# Nanobody against a DUF2541 family protein: what each mutation did at the interface

The target is a DUF2541 family protein from a Lentisphaerota bacterium, and the binder is a nanobody. Nothing here was measured: structures and binding outcomes alike are computational estimates from predicted interfaces.

Target: MKKWAWALLIVLLGAAVAMGGKKKDRWEALTELSAGKDAKEVAVNRSIRMVQIECLDGSVIINTLVVREGGAKDALTVGRRFNAGDKQDLDLGRVRNVTGLRISDGGRGRYRVSTK

Starting nanobody: QVQLVESGGGLVQAGGSLRLSCAASGYTLNNVSVGWFRQAPGKEREGVAAMSPSGGITLYADSVKGRFTISRDKGKNTVYLQMDSLKPEDTATYYCAALGLYGSYGDVYHWGQGTQVTVSS

A model of the two together, with the target as the first chain:
């Protein structure tokens, strides 16, 4: 239900953005996650060039980000602590047809993952 | 034995440029994430830039985005930081780091010894 709901919202927002301005220049929120011991898997299934991690509250550690393109993957060790309000942009070097992200995290905060 | 050796630091006026190099010996950088960090006196060490093993994913601190560029030459086992439009607040000791598996515990840093960058007004 929740993934279906935000997927439908993204489609509607995409249509509205196309009518009103540049779509690719805006961050689109993908999900919000609570940092913890288990790595997070996030479905993407769209063409993106950029990922942003923003700490919303508490303190979050981001260890590794894996970017999946079907069976292929690329990984970056981030190795950084984020306090509330901290942001980190990651440039994927090109537009990629990203199927998913795997995020290894820690700490006791919440963070937002956005794409563009 | 593993060594990361930074070079290219120095004194430069605001608006100037420097290129830092980090040469690795005893360890290949080809299969690890690499990064640059900096530490100003009285402050915590902070990440400046990082690059995936493939070179395909990069990140930059907001304070240096658009001014600094990380790159690597896999043939020379060397990582670079091009620093343009330098500001006094960029003054710090700069360290390169290998971010990867060393031993059995996952993400283990190898640090260089550091190179001083001083930006005068």
């Amino acid at each position: 239900m929740k993934k279906w709901a935000w997927a439908l919202l993204i489609v509607l927002l995409g249509a509205a953005v196309a009518m009103g301005g540049k779509k690719k220049d805006r961050w689109e929120a993908l999900t919000e996650l609570s940092a913890g011991k288990d790595a997070k898997e996030v479905a993407v299934n769209r063409s993106i060039r950029m990922v942003q991690i923003e700490c919303l509250d508490g303190s979050v550690i981001i260890n590794t980000l894996v970017v999946r393109e079907g069976g292929a993957k690329d990984a970056l060790t981030v190795g950084r602590r984020f306090n509330a309000g901290d942001k980190q942009d990651l440039d994927l070097g090109r537009v990629r047809n990203v199927t998913g992200l795997r995020i290894s995290d820690g700490g006791r905060g919440r963070y937002r993952v956005s794409t563009k | 034995q593993v060594q990361l050796v930074e070079s290219g630091g120095g004194l430069v006026q605001a608006g100037g440029s420097l290129r830092l190099s980090c040469a690795a010996s005893g360890y290949t950088l080809n299969n690890v994430s690499v990064g640059w960090f900096r530490q100003a006196p009285g402050k915590e060490r902070e990440g400046v830039a990082a690059m995936s093993p493939s070179g395909g994913i990069t990140l930059y601190a907001d304070s240096v985005k658009g001014r600094f560029t990380i790159s690597r030459d896999k043939g020379k086992n060397t990582v670079y930081l091009q620093m343009d439009s330098l500001k006094p607040e960029d003054t710090a000791t700069y360290y390169c780091a290998a971010l990867g598996l060393y031993g059995s515990y996952g993400d283990v840093y190898h640090w260089g010894q550091g190179t001083q960058v001083t930006v005068s007004s």

Numbering is sequential along the chain, not an antibody scheme. In the starting model, CDR2 did most of the work. Ile57 and Leu59 packed on a greasy patch that included the target's Leu76, Leu90 and Leu92, while Ser54 hydrogen-bonded to the target's Asp74. Ser33 in CDR1 and Leu99 in CDR3 sat against the target's Thr77, and framework Lys65 formed a salt bridge with the target's Asp89.

## 1. P53S + G56S + S104T

Pro53 (CDR2) only grazed the target's Ala75. Gly56 (CDR2) made backbone hydrogen bonds to Gly93 and Arg96, and Ser104 (CDR3) had no lasting contact. Swapped into the parent, the three mutations together were predicted to boost binding, so this mutant became the new parent.

Ser53 now hydrogen-bonded to Asp74 and Ala75, and Ser56's side chain reached Asp74 and Arg96. Thr104 still touched nothing steadily. The pose also shifted, costing a few CDR2 contacts. Small hydroxyls probably suit this polar, charged edge, but the gain can't be divided among the three.

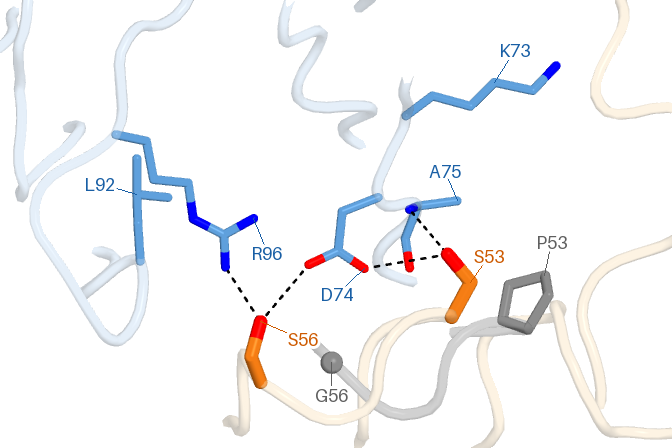
G56S and P53S in close-up, with the old side chains gray, the new ones orange and target residues including Asp74, Ala75 and Arg96 blue. Dashes in these pictures mark polar contacts in a single prediction; the text counts only contacts that most of the models share.

## 2. S52V + S56G

Ser52 (CDR2) hydrogen-bonded to Asp74 and packed on Leu76. Ser56 hydrogen-bonded to Asp74 and Arg96. Binding-wise, this mutant was predicted to be badly impaired, and the parent stayed.

The model gave no reliable placement, so there are no new contacts to compare. Both mutations removed a hydroxyl facing Asp74, which may be the problem, though the pair doesn't say which one mattered more.

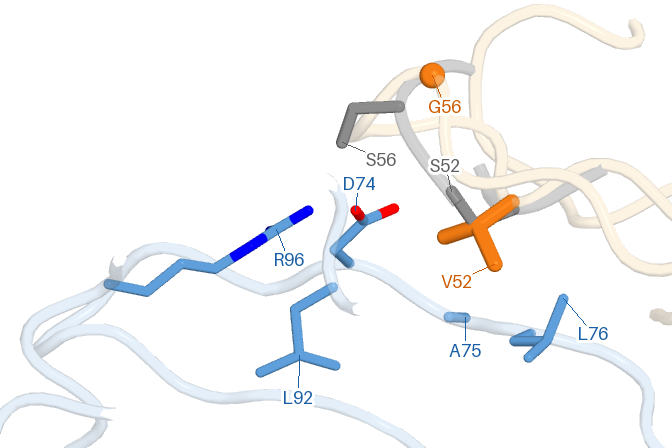
S52V and S56G laid onto the earlier design's pose, near the target's Asp74, Leu76 and Arg96.

## 3. Y105N + Y109H

Both tyrosines were in CDR3. Tyr105 brushed the target's Arg102, while Tyr109 hydrogen-bonded to the backbone of Asn63 and packed on Thr77. The predicted outcome was a gain in binding to the target, and this mutant became the parent.

Asn105 lay lightly against Lys37, Ala39, Arg102 and Ser104, and neighboring Thr104 gained a backbone hydrogen bond to Arg102. His109 held no steady contact. A compact polar residue may fit this polar patch better than a bulky ring, but the contacts explain the gain only partly.

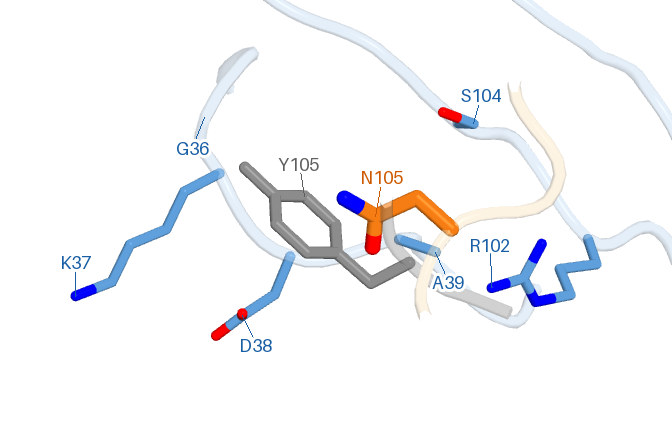
Y105N beside the target's Lys37, Ala39, Arg102 and Ser104.

## 4. S52R

This mutation tested position 52 alone, where Ser52 hydrogen-bonded to Asp74 and packed on Leu76. For this mutant, predicted affinity fell steeply relative to the parent, which was kept.

Again there was no trustworthy pose. Arginine's positive charge should have suited Asp74, so its size is the likelier culprit.

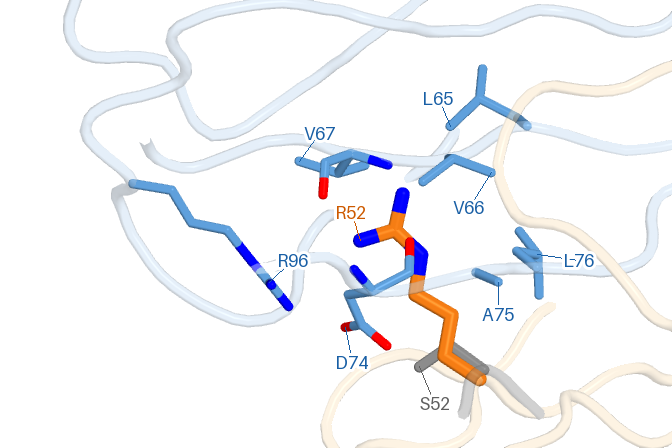
S52R laid onto the earlier design's pose, near the target's Asp74, Ala75 and Leu76.

## 5. L99P + N105S

Leu99 (CDR3) packed on the target's Thr64, and Asn105 made its light contacts around Arg102. The model's verdict was that this mutant weakened affinity for the target, so the parent stayed.

Pro99 only skimmed Thr77, and Ser105 touched nothing steadily. The pose shifted, losing both the salt bridge from the binder's Glu44 to the target's Arg81 and Thr104's bond to Arg102. Proline is stiff and may have reshaped the loop, but the two mutations weren't separated.

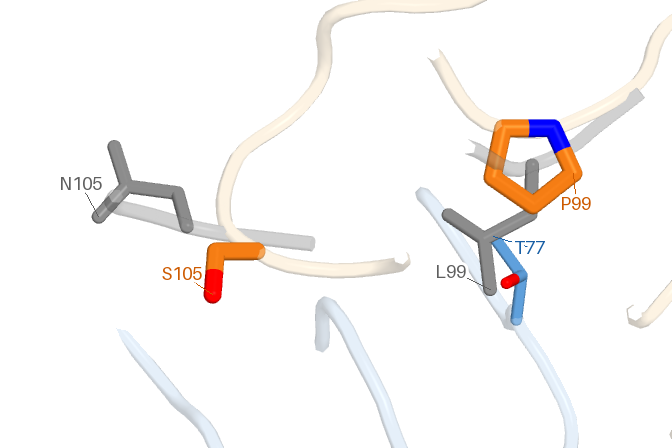
L99P and N105S near the target's Thr77, with the old binder laid onto the new pose.

## 6. S56V + I57T + L99I

Ser56 hydrogen-bonded to Asp74 and Arg96, Ile57 packed on Asp74, Leu92 and Arg96, and Leu99 packed on Thr64. Set against the parent, this mutant was predicted to bind far weaker, and it was dropped.

Val56 made only glancing contacts. Thr57 still packed on Leu92 and hydrogen-bonded to its backbone and to Arg96, while Ile99 moved to Thr77. Lost greasy surface at position 57 is one candidate cause, but three mutations at once leave it open.

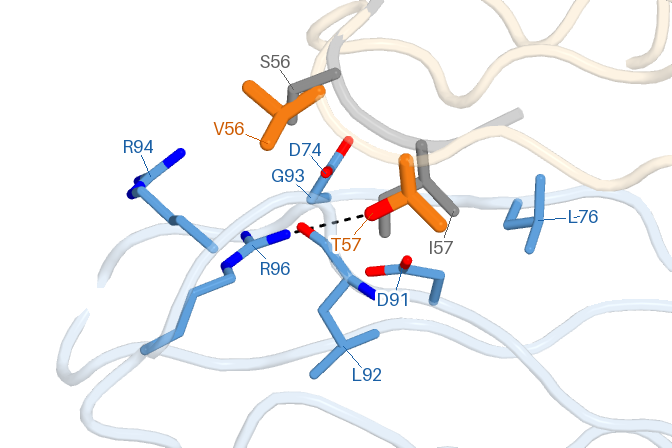
S56V and I57T near the target's Asp74, Leu92 and Arg96.

## 7. I57T

Here the position 57 mutation was tried by itself, replacing the Ile57 that packed on Asp74, Leu92 and Arg96. Swapped into the parent, it was predicted to impair binding severely, so the parent was retained.

Thr57 kept only its packing on Leu92. Threonine is smaller and more polar than isoleucine, so it probably fills this pocket poorly. Since nothing else changed, the predicted loss belongs to this mutation.

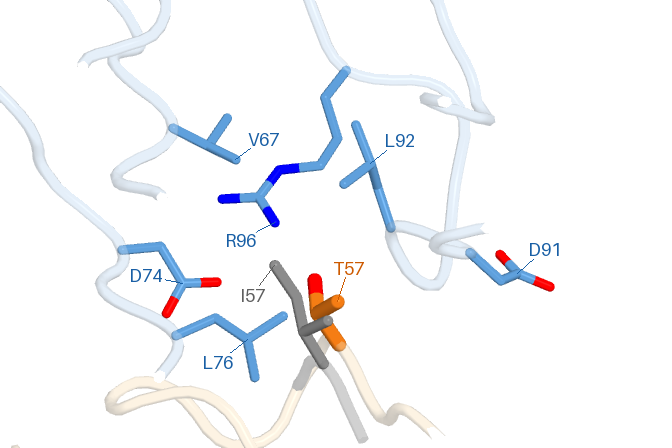
I57T near the target's Asp74, Leu76, Leu92 and Arg96.

## 8. S33G + S53G + I57Q

Ser33 packed on Leu76 and Thr77 and hydrogen-bonded to Thr77. Ser53 hydrogen-bonded to Asp74 and Ala75, and Ile57 did its usual packing. Binding-wise, the triple mutant was predicted to be far poorer than the parent, which stayed in place.

No dependable pose came out. Polar Gln57 is an unlikely stand-in for isoleucine on a greasy surface, though the two glycines may have contributed as well.

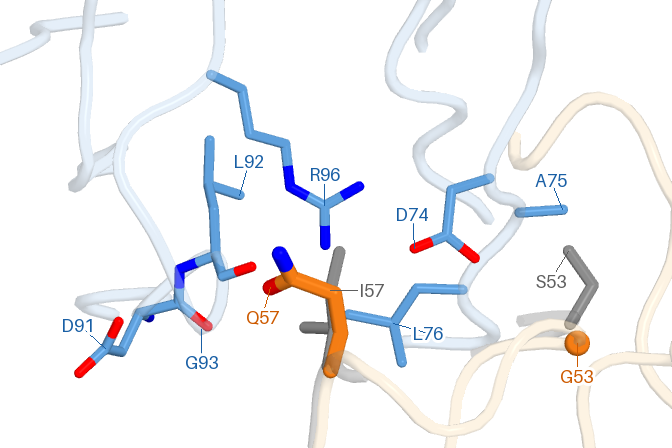
S53G and I57Q laid onto the earlier design's pose, near the target's Asp74, Ala75 and Leu92.

## 9. S56P + G106N

Ser56 hydrogen-bonded to Asp74 and Arg96, while Gly106 (CDR3) just brushed Arg102. The predicted outcome was a large loss of binding to the target, and the parent was unchanged.

The model couldn't place this mutant convincingly. Proline is rigid and can't replace serine's hydroxyl, which may have disturbed CDR2, but Asn106 could share the blame.

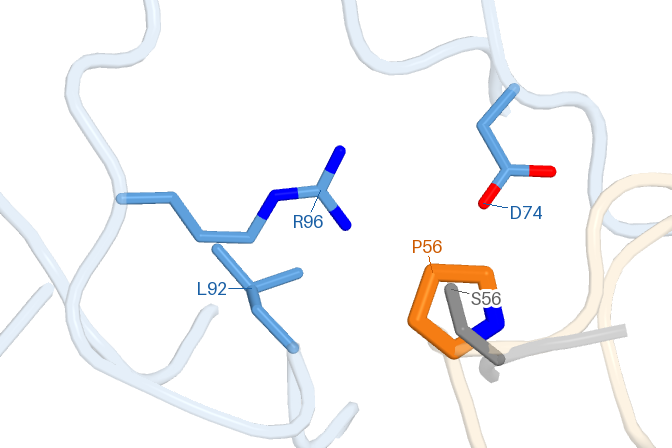
S56P near the target's Asp74, Leu92 and Arg96.

## 10. S33A

Ser33 (CDR1) packed on Leu76 and Thr77, and its hydroxyl hydrogen-bonded to Thr77. With alanine there instead, predicted affinity rose relative to the parent, and this mutant took over as parent.

Ala33 packed on Ala75 and Leu76, giving up the Thr77 hydrogen bonds. In CDR3, Tyr102 now packed on Val66 and Arg102. A small nonpolar side chain probably matches Ala75 and Leu76 better than a hydroxyl does, and here the predicted gain belongs to a single mutation.

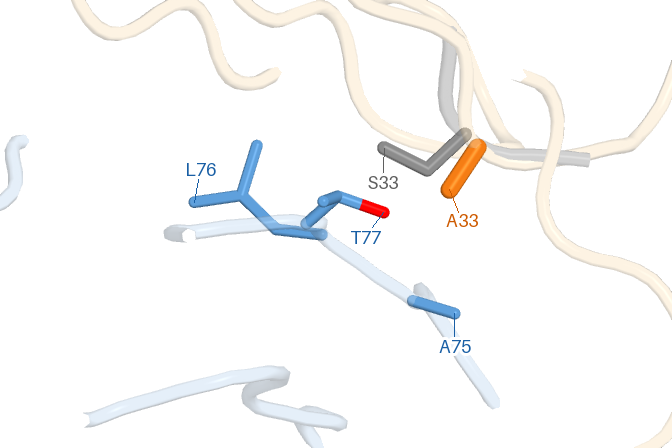
S33A near the target's Ala75, Leu76 and Thr77.

## 11. L59A + T104N

Leu59 (CDR2) packed on Leu76, Val78, Gln88 and Leu90, while Thr104 paired backbone-to-backbone with Ala39. The model had this mutant weakening affinity for the target by a wide margin, so the parent stood.

Ala59 kept only faint contacts, and Asn104's backbone bonded to Arg102 instead of Ala39. Alanine is probably too small to cover this greasy patch, although Asn104 may have added to the loss.

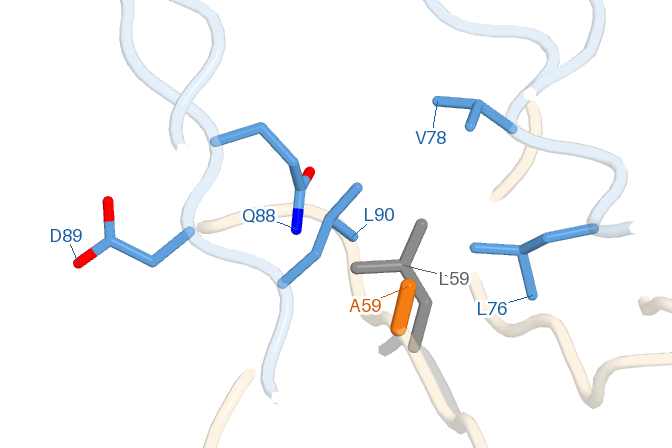
L59A near the target's Leu76, Val78, Gln88 and Leu90.

## 12. S56A + G103T

Ser56 hydrogen-bonded to Asp74 and Arg96, and Gly103 (CDR3) made a backbone hydrogen bond to Arg102. Compared with the parent, this mutant was predicted to bind about the same, and the parent was kept.

Ala56 lost the hydrogen bonds but still lay close to the same surface, and Thr103 kept its backbone bond. Ser56's hydrogen bonds may therefore be worth little, unless Thr103 made up for them.

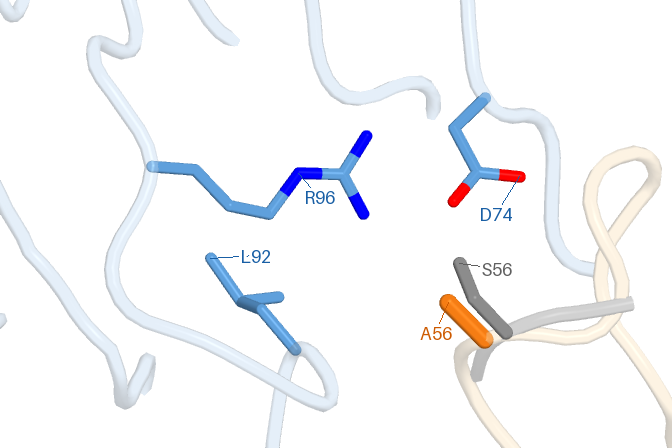
S56A near the target's Asp74, Leu92 and Arg96.

## 13. S54N + G106D + H109Y

Ser54 (CDR2) hydrogen-bonded to Asp74, Gly106 brushed Arg102, and His109, by now in contact, hydrogen-bonded to and packed on Thr77. Swapped into the parent, the trio was predicted to impair binding heavily, so it was not carried forward.

On paper the contacts looked good: Asn54 held Asp74, Asp106 formed salt bridges with Lys73 and Arg102, and Tyr109 reached Asn63, Thr64 and Thr77. However, Tyr102 lost its packing on Val66 and Arg102. That may matter, but the contacts don't really account for so large a drop.

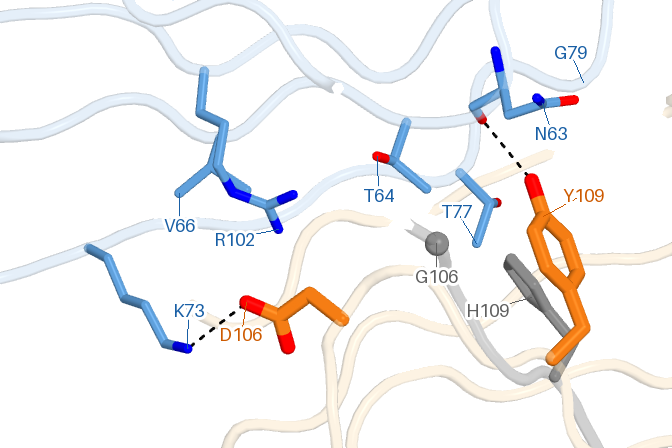
G106D and H109Y near the target's Asn63, Lys73, Thr77 and Arg102.

## 14. S53D + S56D + I57L

Ser53 hydrogen-bonded to Asp74 and Ala75, Ser56 to Asp74 and Arg96, and Ile57 packed on Leu76, Leu92 and Arg96. Binding-wise, this mutant was predicted to be much worse, leaving the parent in place.

Both new aspartates sat close to the target's Asp74, while Leu57 still packed on Leu92 and Arg96. Repulsion between like charges is the likeliest reason, though Leu57 can't be cleared.

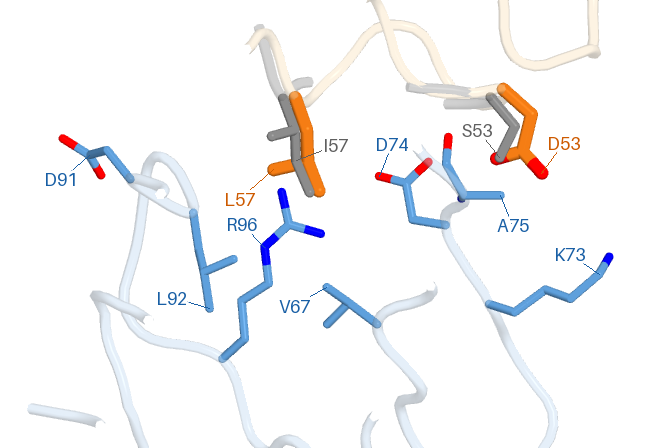
S53D and I57L near the target's Asp74, Ala75, Leu92 and Arg96.

## 15. S53R + Y102F

Ser53 hydrogen-bonded to Asp74 and Ala75 through both backbone and side chain, and Tyr102 packed on Val66 and Arg102. The predicted outcome was a large loss of binding to the target, and the parent remained.

Arg53 kept the backbone bonds but not the side-chain ones, and Phe102 had no lasting contact. Arginine's charge should have suited Asp74, so its bulk or the lost Tyr102 contacts may be to blame.

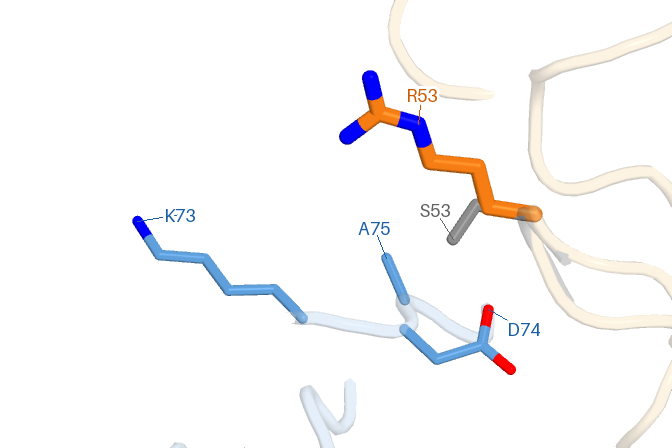
S53R near the target's Lys73, Asp74 and Ala75.

## 16. S53G + G106E

Ser53 made the same hydrogen bonds to Asp74 and Ala75, and Gly106 brushed Arg102. For this mutant, predicted affinity fell far below the parent's, so the parent held.

Gly53 kept its backbone bonds but had no side chain to add more. Glu106 formed a salt bridge with Lys73 and packed on Ala75, yet Tyr102 lost its packing on Val66 and Arg102. The new salt bridge evidently didn't offset the losses in the model.

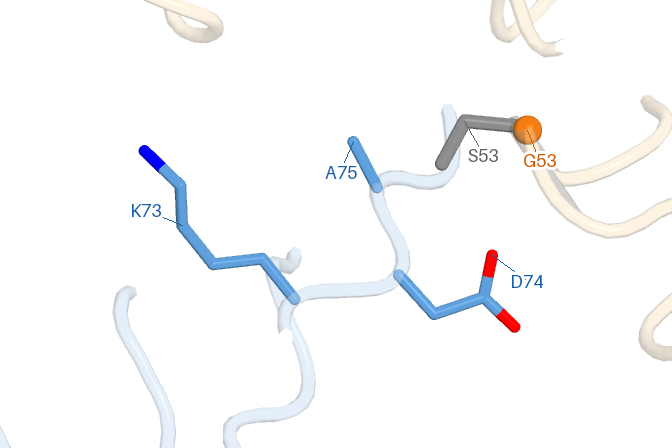
S53G near the target's Lys73, Asp74 and Ala75.

## The best design

The best design overall was the S33A mutant from trial 10, which also carried P53S, G56S, S104T, Y105N and Y109H. It was predicted to bind far better than the starting nanobody.

Final nanobody: QVQLVESGGGLVQAGGSLRLSCAASGYTLNNVAVGWFRQAPGKEREGVAAMSSSGSITLYADSVKGRFTISRDKGKNTVYLQMDSLKPEDTATYYCAALGLYGTNGDVHHWGQGTQVTVSS

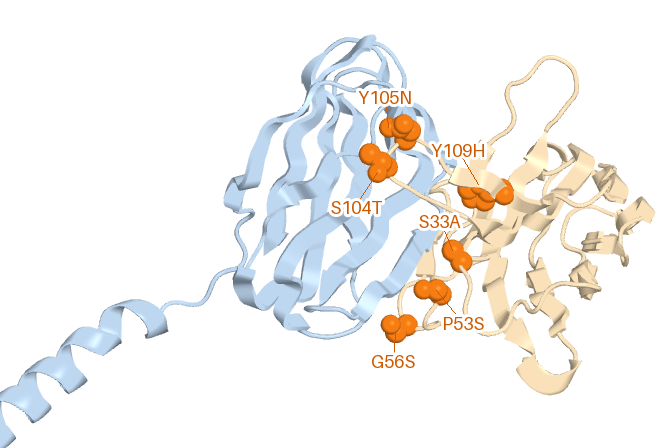
The whole final complex, with the target pale blue, the binder pale orange and the side chains that differ from the start shown as orange spheres.

## What this target wants from a binder

The predictions favor a greasy CDR2 core flanked by small polar residues. Position 57 wants isoleucine: threonine alone was costly, and glutamine and leucine appeared only in failing combinations. Leu59 covers Leu76, Val78 and Leu90, and shrinking it looked harmful, though that was tested alongside another mutation.

Around Asp74, small side chains did best. Keep serine at 52, where arginine alone was very costly. Serine also looks best at 53, since glycine, aspartate and arginine all sat in losing mutants. Position 56 is more forgiving: serine and alanine came out about level, while valine, proline, aspartate and a return to glycine appeared only in losing combinations. Avoid adding negative charge beside Asp74.

At position 33, small and nonpolar is favored, with alanine beating serine directly. In CDR3, keep Tyr102 against Val66 and Arg102, and leave Gly106 alone, since asparagine, aspartate and glutamate there all came with large losses. Asn105 and His109 arrived together in a winning mutant, so their separate value is unknown. The CDR3 salt bridges are a useful caution: a new charge pair in a model doesn't guarantee better predicted binding.